# Designing a nanobody against a carrier domain

The target is a carrier domain-containing protein, and the sequence used here may be just one domain of it. The site lies across helices and neighbouring loops, mixing hydrophobic side chains with acidic and other polar ones.

Target sequence: MAQVTAVEAQQWLVEKIAHRLGVDPGAVSPEQYFDELDLDSTEALILAGEMENWLGFELGTTTLWYHPTIKDLAAHIAEESGQRATA

Starting nanobody (VHH): QVQLQESGGGLVEAGGSLRLSCLGSGLVSLLNAEGWFRQAPGKEREFVASIDLRTGTTNYADSVKGRFTISRDNAKNTVYLQMSSLKPEDTAVYYCAGKAYFLPTVWGQGTQVTVSS

Computed backbone of the complex, before any changes:
């Protein structure tokens, strides 16, 4: 199970979100809230599946309840990835 | 595409119990988690409890641990909040919430819980 850094997760999220939105990655700020993204439910579902396939595990849901940014989710991914690697 | 409808609120004496229900409709399979929040007059909405819809893992605010239990009936698309040992400070409007990665939180309309001393 590979560890993922916060920088790697942030880059992955920015690139995949930009792809799903049809925009340049530079147009997607890591400091945007997910509420500000214009993903429809189908795109969101596809992206979630791609993320879990990339990570190889399902993320915990505790941090979802606060309106997180891409940067915040990336930090959570790195933290959970590190915990799973040491378990 | 997901709608949440709360029920079960009301007036209850301190020390009493109450069960709230949250019925989900529409594309409920989009959700990763459902939960309960509450908002007392003049206060910010605060987290109460959540349940991970795939693993069943639960999480609770410290103020309700040991008194409240969240559960889910997958066949009915319904999440429950069993409240016990109620205190006047539990008085609030209780909101059901649903969350999926990358999407805004889905909120129900709220149900009033009033705990009399």
């Amino acid at each position: 199970m590979a560890q993922v850094t916060a920088v790697e997760a942030q880059q992955w999220l920015v690139e995949k979100i930009a792809h799903r939105l049809g925009v340049d990655p530079g147009a997607v700020s890591p400091e945007q809230y997910f509420d500000e993204l214009d993903l429809d439910s189908t795109e969101a579902l596809i992206l979630a599946g791609e993320m879990e396939n990339w990570l190889g595990f399902e993320l915990g849901t505790t941090t979802l309840w606060y309106h997180p940014t891409i940067k915040d989710l990336a930090a959570h991914i790195a933290e959970e990835s590190g915990q799973r690697a040491t378990a | 595409q997901v709608q949440l409808q709360e029920s079960g609120g009301g007036l209850v004496e301190a020390g009493g119990s109450l069960r709230l229900s949250c019925l989900g409709s529409g594309l409920v399979s989009l959700l990763n988690a459902e939960g309960w929040f509450r908002q007392a007059p003049g206060k910010e909405r605060e987290f109460v409890a959540s349940i991970d819809l795939r693993t069943g893992t639960t999480n609770y605010a410290d103020s309700v641990k040991g008194r409240f239990t969240i559960s889910r009936d997958n066949a009915k698309n319904t999440v429950y909040l069993q409240m016990s040992s109620l205190k006047p400070e539990d008085t609030a409007v209780y909101y059901c919430a649903g969350k999926a990665y990358f999407l805004p939180t889905v909120w129900g309309q709220g149900t009033q819980v009033t705990v009399s001393s």

All structures and binding outcomes here are computed rather than measured. Residues are numbered sequentially along each chain, not by an antibody scheme. Every mutation is in the binder, and each mutant is compared with the parent sequence, the best design up to that point.

## 1. L27Y

Problem: Binder L27, in CDR1, has no steady contact with the target. How does L27Y affect the bound state?

Solution: It is predicted to be essentially unaltered, so the parent sequence stays. The tyrosine only grazes target S41 and L45, probably too lightly to matter.

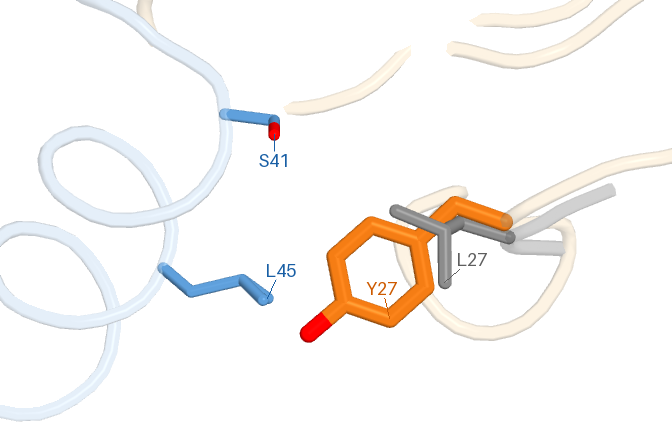
L27Y near target S41 and L45, with the old side chain gray, the new one orange and target residues blue, as in all close-ups. Each close-up shows one of several predicted models, with close polar atoms joined by dashes; the description keeps to bonds found in a majority of the models.

## 2. D52L+P104V

Problem: Binder D52 (CDR2) rests against target T61, and binder P104 (CDR3) against target D35. Should I worry about D52L+P104V?

Solution: Yes, binding is predicted to worsen greatly, and the parent sequence stays. The model cannot place this mutant reliably. Losing either a polar group or proline's backbone constraint could be responsible.

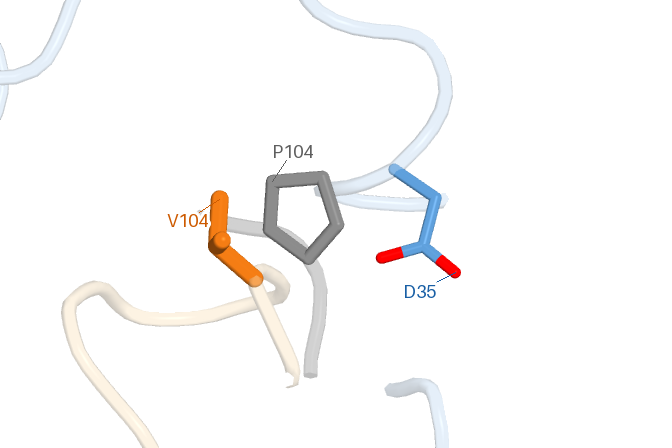
P104V laid onto the parent's pose, beside target D35.

## 3. G98E+L103F

Problem: In CDR3, binder G98 brushes target W65, while binder L103 lies against target S41 and A44. Would you keep G98E+L103F?

Solution: Drop it; predicted binding suffers, and the binding position becomes uncertain. A charged side chain may be hard to fit where glycine had none, but the two mutations cannot be judged separately.

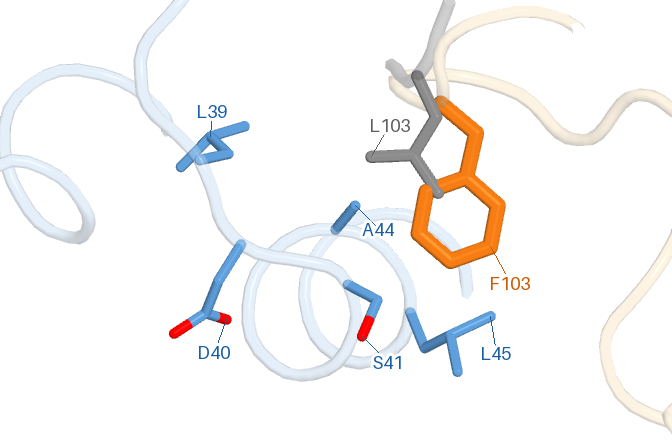
L103F with target L39, D40, S41, A44 and L45.

## 4. R54Y+F102M

Problem: Binder R54 (CDR2) forms salt bridges with target E52 and E58. Binder F102 (CDR3) nestles among target L13, F34, L47, A48, M51 and L73. What does R54Y+F102M do to the bound state?

Solution: It is predicted to be strongly destabilised, so the mutant is discarded. No convincing complex emerges. Tyrosine cannot supply arginine's positive charge, and flexible methionine may fill the hydrophobic pocket less well than a ring; either could be costly.

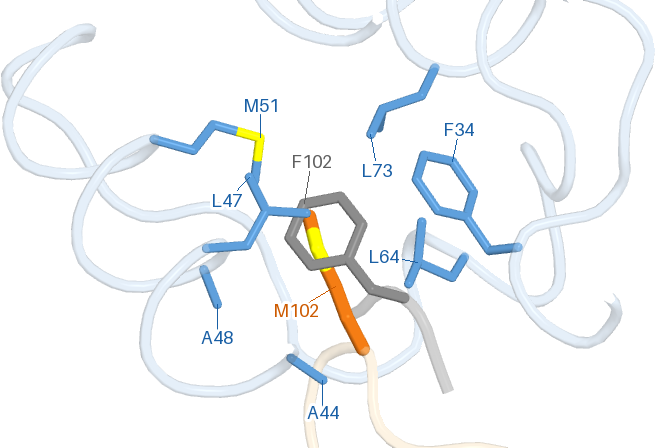
F102M among target F34, A44, L47, A48, M51, L64 and L73.

## 5. P104Y

Problem: Binder P104 touches only target D35. Is P104Y a cause for concern?

Solution: Yes, predicted binding falls sharply, with no dependable placement, and the parent sequence stays. One mutation suffices here, which suggests that proline does more than its modest contact implies, perhaps holding CDR3 in shape.

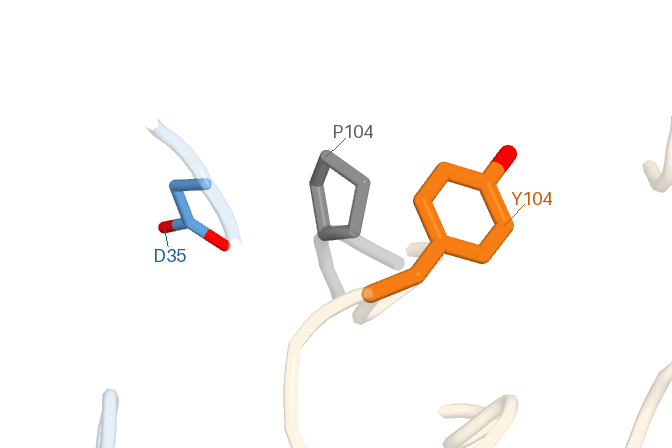
P104Y superimposed on the parent's pose, next to target D35.

## 6. K99V+Y101F

Problem: In CDR3, binder K99 lies against target L64 and W65. Binder Y101 contacts target M51, L59 and L64 and hydrogen-bonds to the backbone of target L59 and G60. Keep K99V+Y101F or drop it?

Solution: Keep it; predicted binding improves, making this the parent sequence. V99 retains lysine's partners, while F101 gives up the hydrogen bonds and adds target T61 and L73. Binder N32 now meets target T61, and binder R54 hydrogen-bonds to the target L59 backbone. Removing a charge and a hydroxyl plausibly suits this greasy patch, though neither mutation can be credited alone.

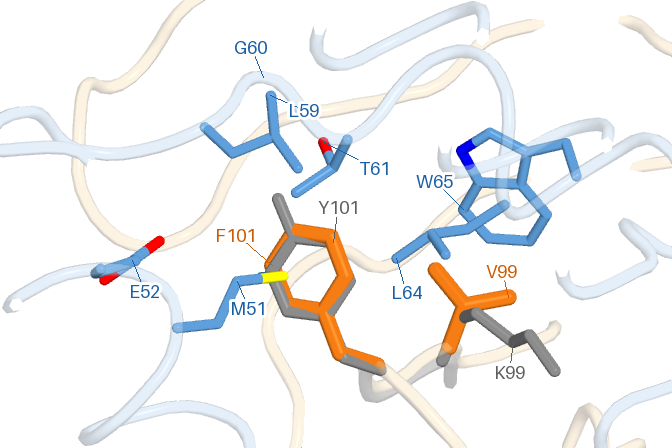
K99V+Y101F with target M51, E52, L59, G60, T61, L64 and W65.

## 7. L27N+N32Y

Problem: In CDR1, binder L27 still has no steady partner, and binder N32 touches target T61. How would you characterise the impact of L27N+N32Y?

Solution: The modelled bound state is stabilised, and this becomes the parent sequence. N27 makes no steady contact, and Y32 stays against target T61. Binder R54 picks up a salt bridge with target E58, and binder F101 reaches target A48. The mutated residues' own contacts do not explain the gain; neighbouring loops may settle better.

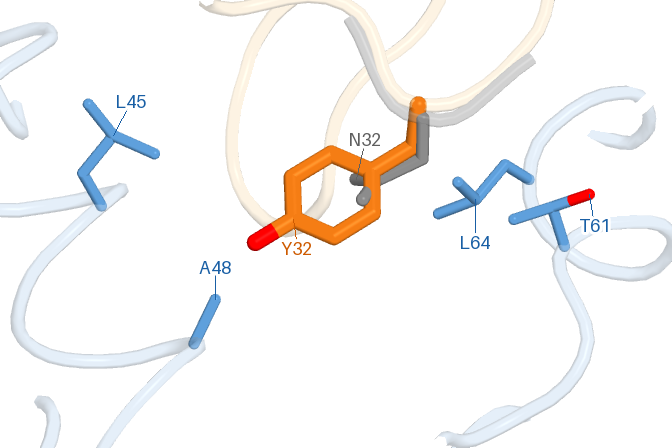
N32Y with target L45, A48, T61 and L64.

## 8. L103Q

Problem: Binder L103 sits against target S41 and A44. Might L103Q harm binding?

Solution: No, predicted binding is about the same, and the parent sequence stays. Glutamine keeps both contacts and hydrogen-bonds to the target L39 backbone, while binder Y32 reaches target L45. The new bond may merely repay the cost of taking an amide out of water.

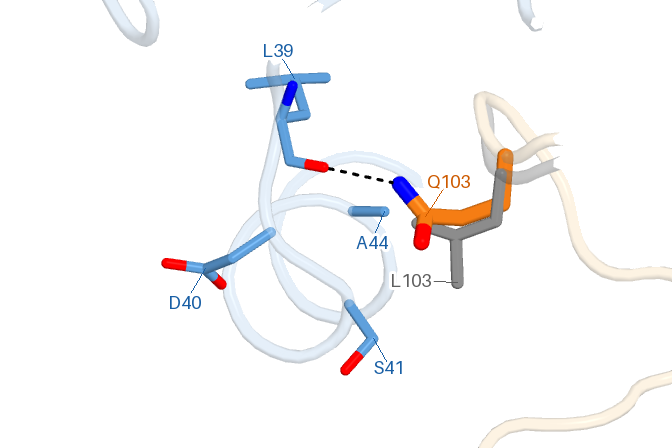
L103Q with target L39, D40, S41 and A44.

## 9. N59L+P104T

Problem: Binder N59 (CDR2) skims target T62, and binder P104 leans on target D35. Is N59L+P104T worth keeping?

Solution: Drop it; predicted binding suffers badly, and no trustworthy arrangement is found. Given P104Y, losing proline is the likelier cause, although N59L may contribute.

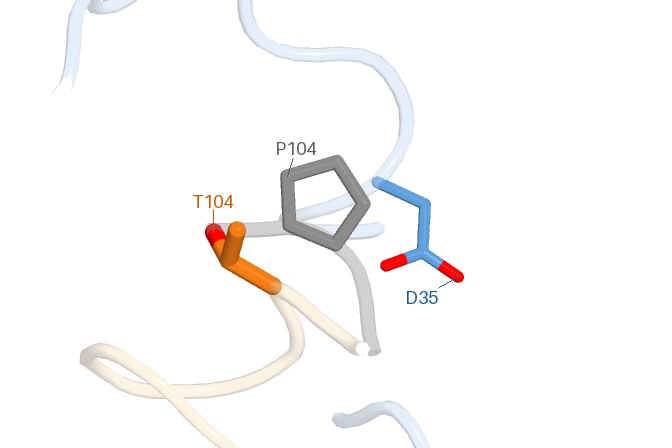
P104T placed on the parent's pose, beside target D35.

## 10. S50L+F101Y

Problem: Binder S50 (CDR2) touches target W65, and binder F101 contacts target A48, M51, L59 and L64. How does the bound state respond to S50L+F101Y?

Solution: It is predicted to be greatly destabilised, with no reliable placement, so the parent sequence stays. The starting design accommodated Y101, which points suspicion at leucine crowding target W65, but the pair leaves this unsettled.

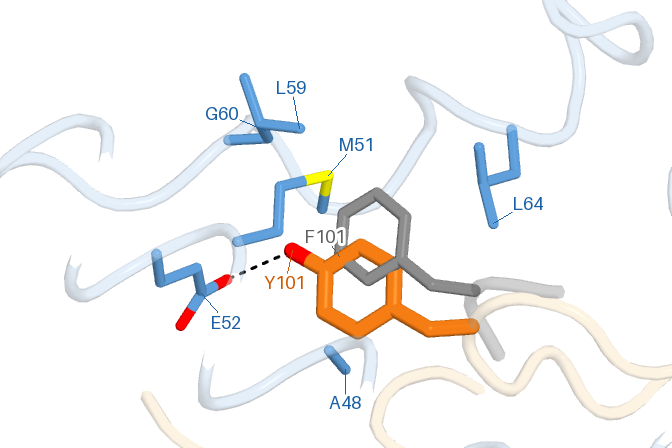
F101Y with target A48, M51, E52, L59, G60 and L64.

## 11. A33D+S50T+D52E

Problem: Binder A33 (CDR1) and S50 both touch target W65, and binder D52 now hydrogen-bonds to target T61. Should A33D+S50T+D52E worry me?

Solution: No, it is predicted to enhance binding and becomes the parent sequence. D33 hydrogen-bonds to target T61 and W65, and both D33 and T50 lie against that tryptophan. Binder E52 only brushes target T61, while binder F102 gains target I17. Aspartate can accept bonds from a hydroxyl and an indole NH, a plausible benefit, though the three mutations are not tested apart.

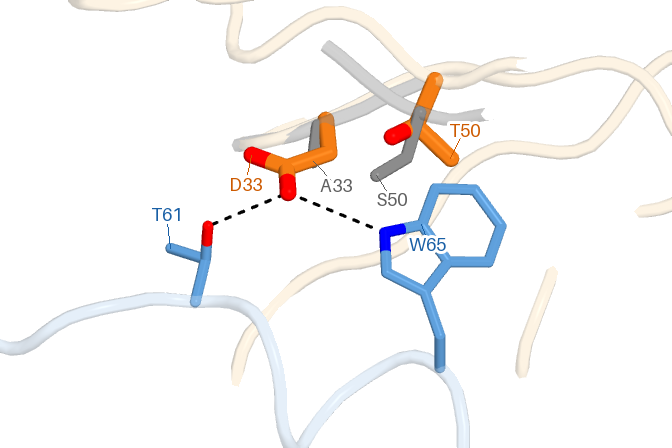
A33D+S50T with target T61 and W65.

## 12. V99S

Problem: Binder V99 presses against target L64 and W65. Would you keep V99S or drop it?

Solution: Drop it; predicted binding is far weaker. Serine keeps target W65 but loses L64, and a new contact between binder T105 and target W65 does not compensate. Valine and lysine both reach L64, so this position probably needs more hydrocarbon than serine offers.

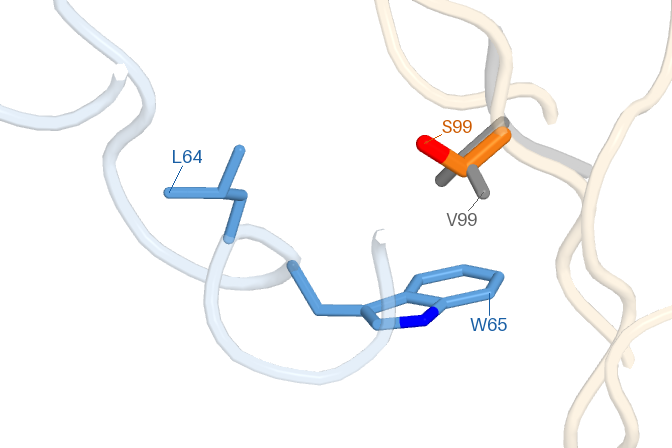
V99S with target L64 and W65.

## 13. E52Q+L103Y

Problem: Binder E52 makes glancing contact with target T61, and binder L103 meets target S41 and A44. What is the effect of E52Q+L103Y on the bound state?

Solution: It is predicted to be heavily destabilised, and the parent sequence stays. The binding position becomes uncertain. The lost charge or the new phenol could be responsible, but the parent's contacts do not explain so large a drop.

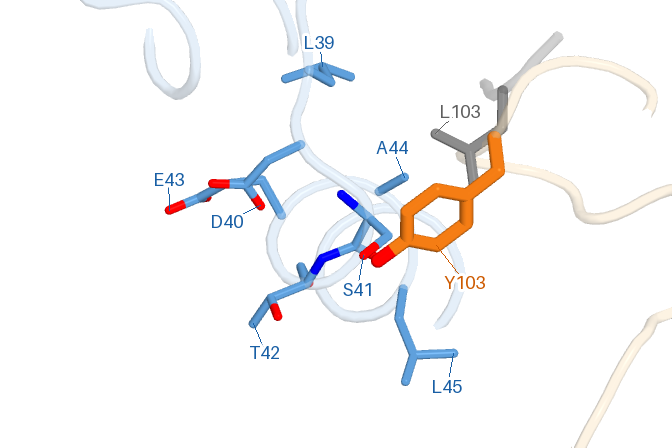
L103Y laid onto the parent's pose, near target L39, D40, S41, T42, E43, A44 and L45.

## 14. L103W

Problem: Binder L103 still rests on target S41 and A44. Should I worry that L103W will disturb binding?

Solution: No, binding is predicted to improve, and this becomes the parent sequence. Tryptophan lies against target D40 and S41. Binder N27 now touches target S41 and hydrogen-bonds to its side chain and backbone, while binder F102 loses a contact with target L39. The broad indole may cover this edge better and help CDR1 settle. Bulk alone therefore seems unlikely to explain the earlier mutants containing L103F or L103Y.

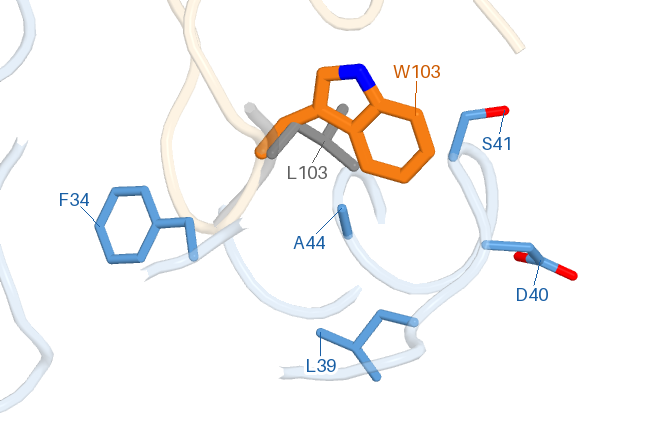
L103W with target F34, L39, D40, S41 and A44.

## 15. L30P

Problem: Binder L30 (CDR1) covers target S41, A44 and L45. Does L30P deserve keeping?

Solution: Drop it; predicted binding declines steeply, and the model finds no convincing fit. Proline lacks leucine's reach and a backbone NH, so it may both uncover this helix and distort CDR1.

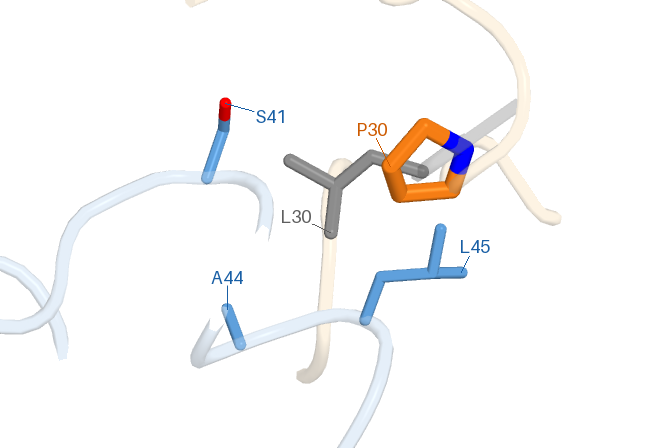
L30P superimposed on the parent's pose, near target S41, A44 and L45.

## 16. F102Y+P104A

Problem: Binder F102 is surrounded by target L13, I17, L37, A44, L47, A48, M51 and L73, and binder P104 touches target D35. How would you describe the bound state after F102Y+P104A?

Solution: It is predicted to be severely destabilised, with no dependable complex, so the mutant is set aside. A hydroxyl would find few partners in that hydrophobic pocket, and alanine lacks proline's constraint. Either might suffice.

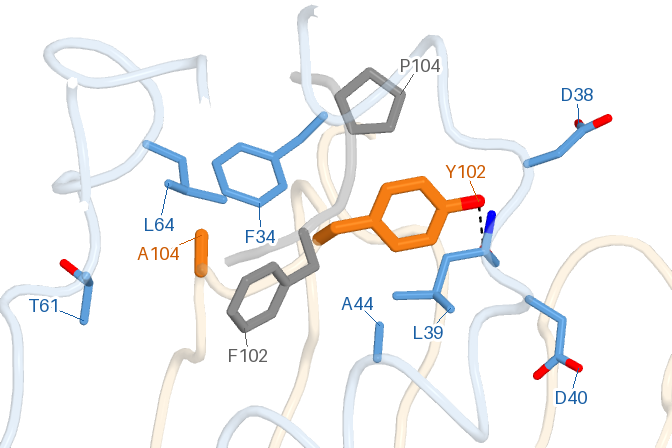
F102Y+P104A with target F34, D38, L39, D40, A44, T61 and L64.

## 17. F101M+P104N

Problem: Binder F101 contacts target A48, M51, L59, T61, L64 and L73, while binder P104 sits by target D35. Is F101M+P104N anything to worry about?

Solution: Yes, binding is predicted to worsen greatly, and the parent sequence stays. The mutant cannot be placed reliably. Every mutant lacking P104 fares similarly, so this says little about methionine itself.

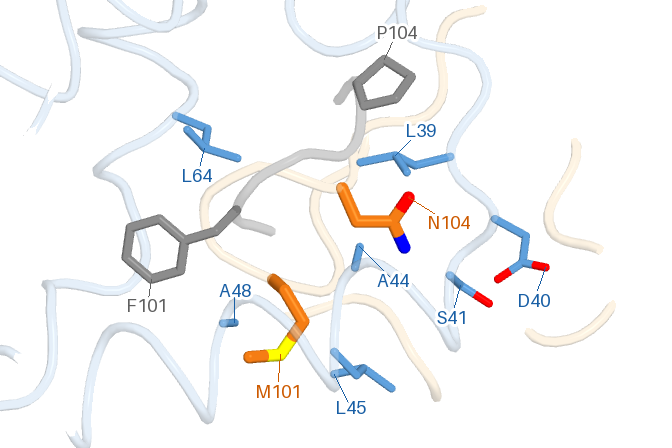
F101M+P104N with target L39, D40, S41, A44, L45, A48 and L64.

## What this target wants from a binder

The best design comes from mutant 14 and carries L27N+N32Y+A33D+S50T+D52E+K99V+Y101F+L103W. It is predicted to bind far better than the starting nanobody, with a confidently modelled interface.

Final sequence: QVQLQESGGGLVEAGGSLRLSCLGSGNVSLLYDEGWFRQAPGKEREFVATIELRTGTTNYADSVKGRFTISRDNAKNTVYLQMSSLKPEDTAVYYCAGVAFFWPTVWGQGTQVTVSS

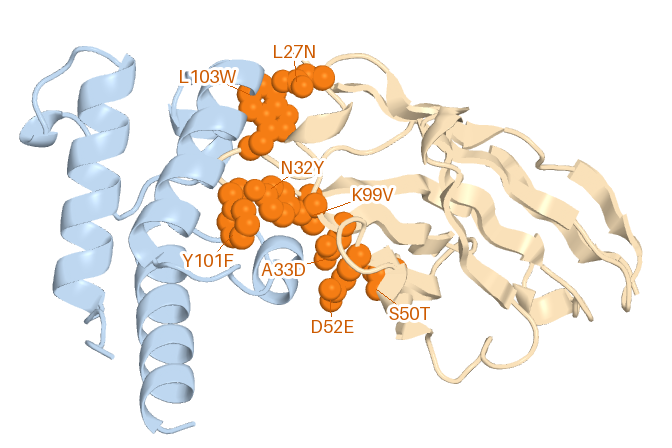
The final complex, with the target pale blue, the binder pale orange and side chains that differ from the start as orange spheres.

The predictions favor a hydrophobic centre supplied by CDR3. Binder F102 fills the pocket around target L13, I17, L47 and L73, binder F101 covers target M51, L59 and L64, and binder V99 bridges target L64 and W65. Target W65 is also enclosed by binder F37, A97 and the compact T50.

Around that centre, they favor well-placed polar groups: binder D33 for target T61 and W65, positively charged binder R54 for target E52 and E58, and binder N27 for target S41. Binder W103 suits the edge at target D40 and S41, binder L30 covers the helix at target A44 and L45, and binder Y32 meets target A48 and T61. Of the mutations retained, only L103W shows its benefit alone.

The clearest things to avoid, in these predictions, are replacing binder P104, shrinking V99 to serine and putting proline at 30. Mutants that alter binder F102 or R54, remove the acid at 52, or introduce leucine at 50 or glutamate at 98 also fare poorly, though each carries another mutation that may be responsible.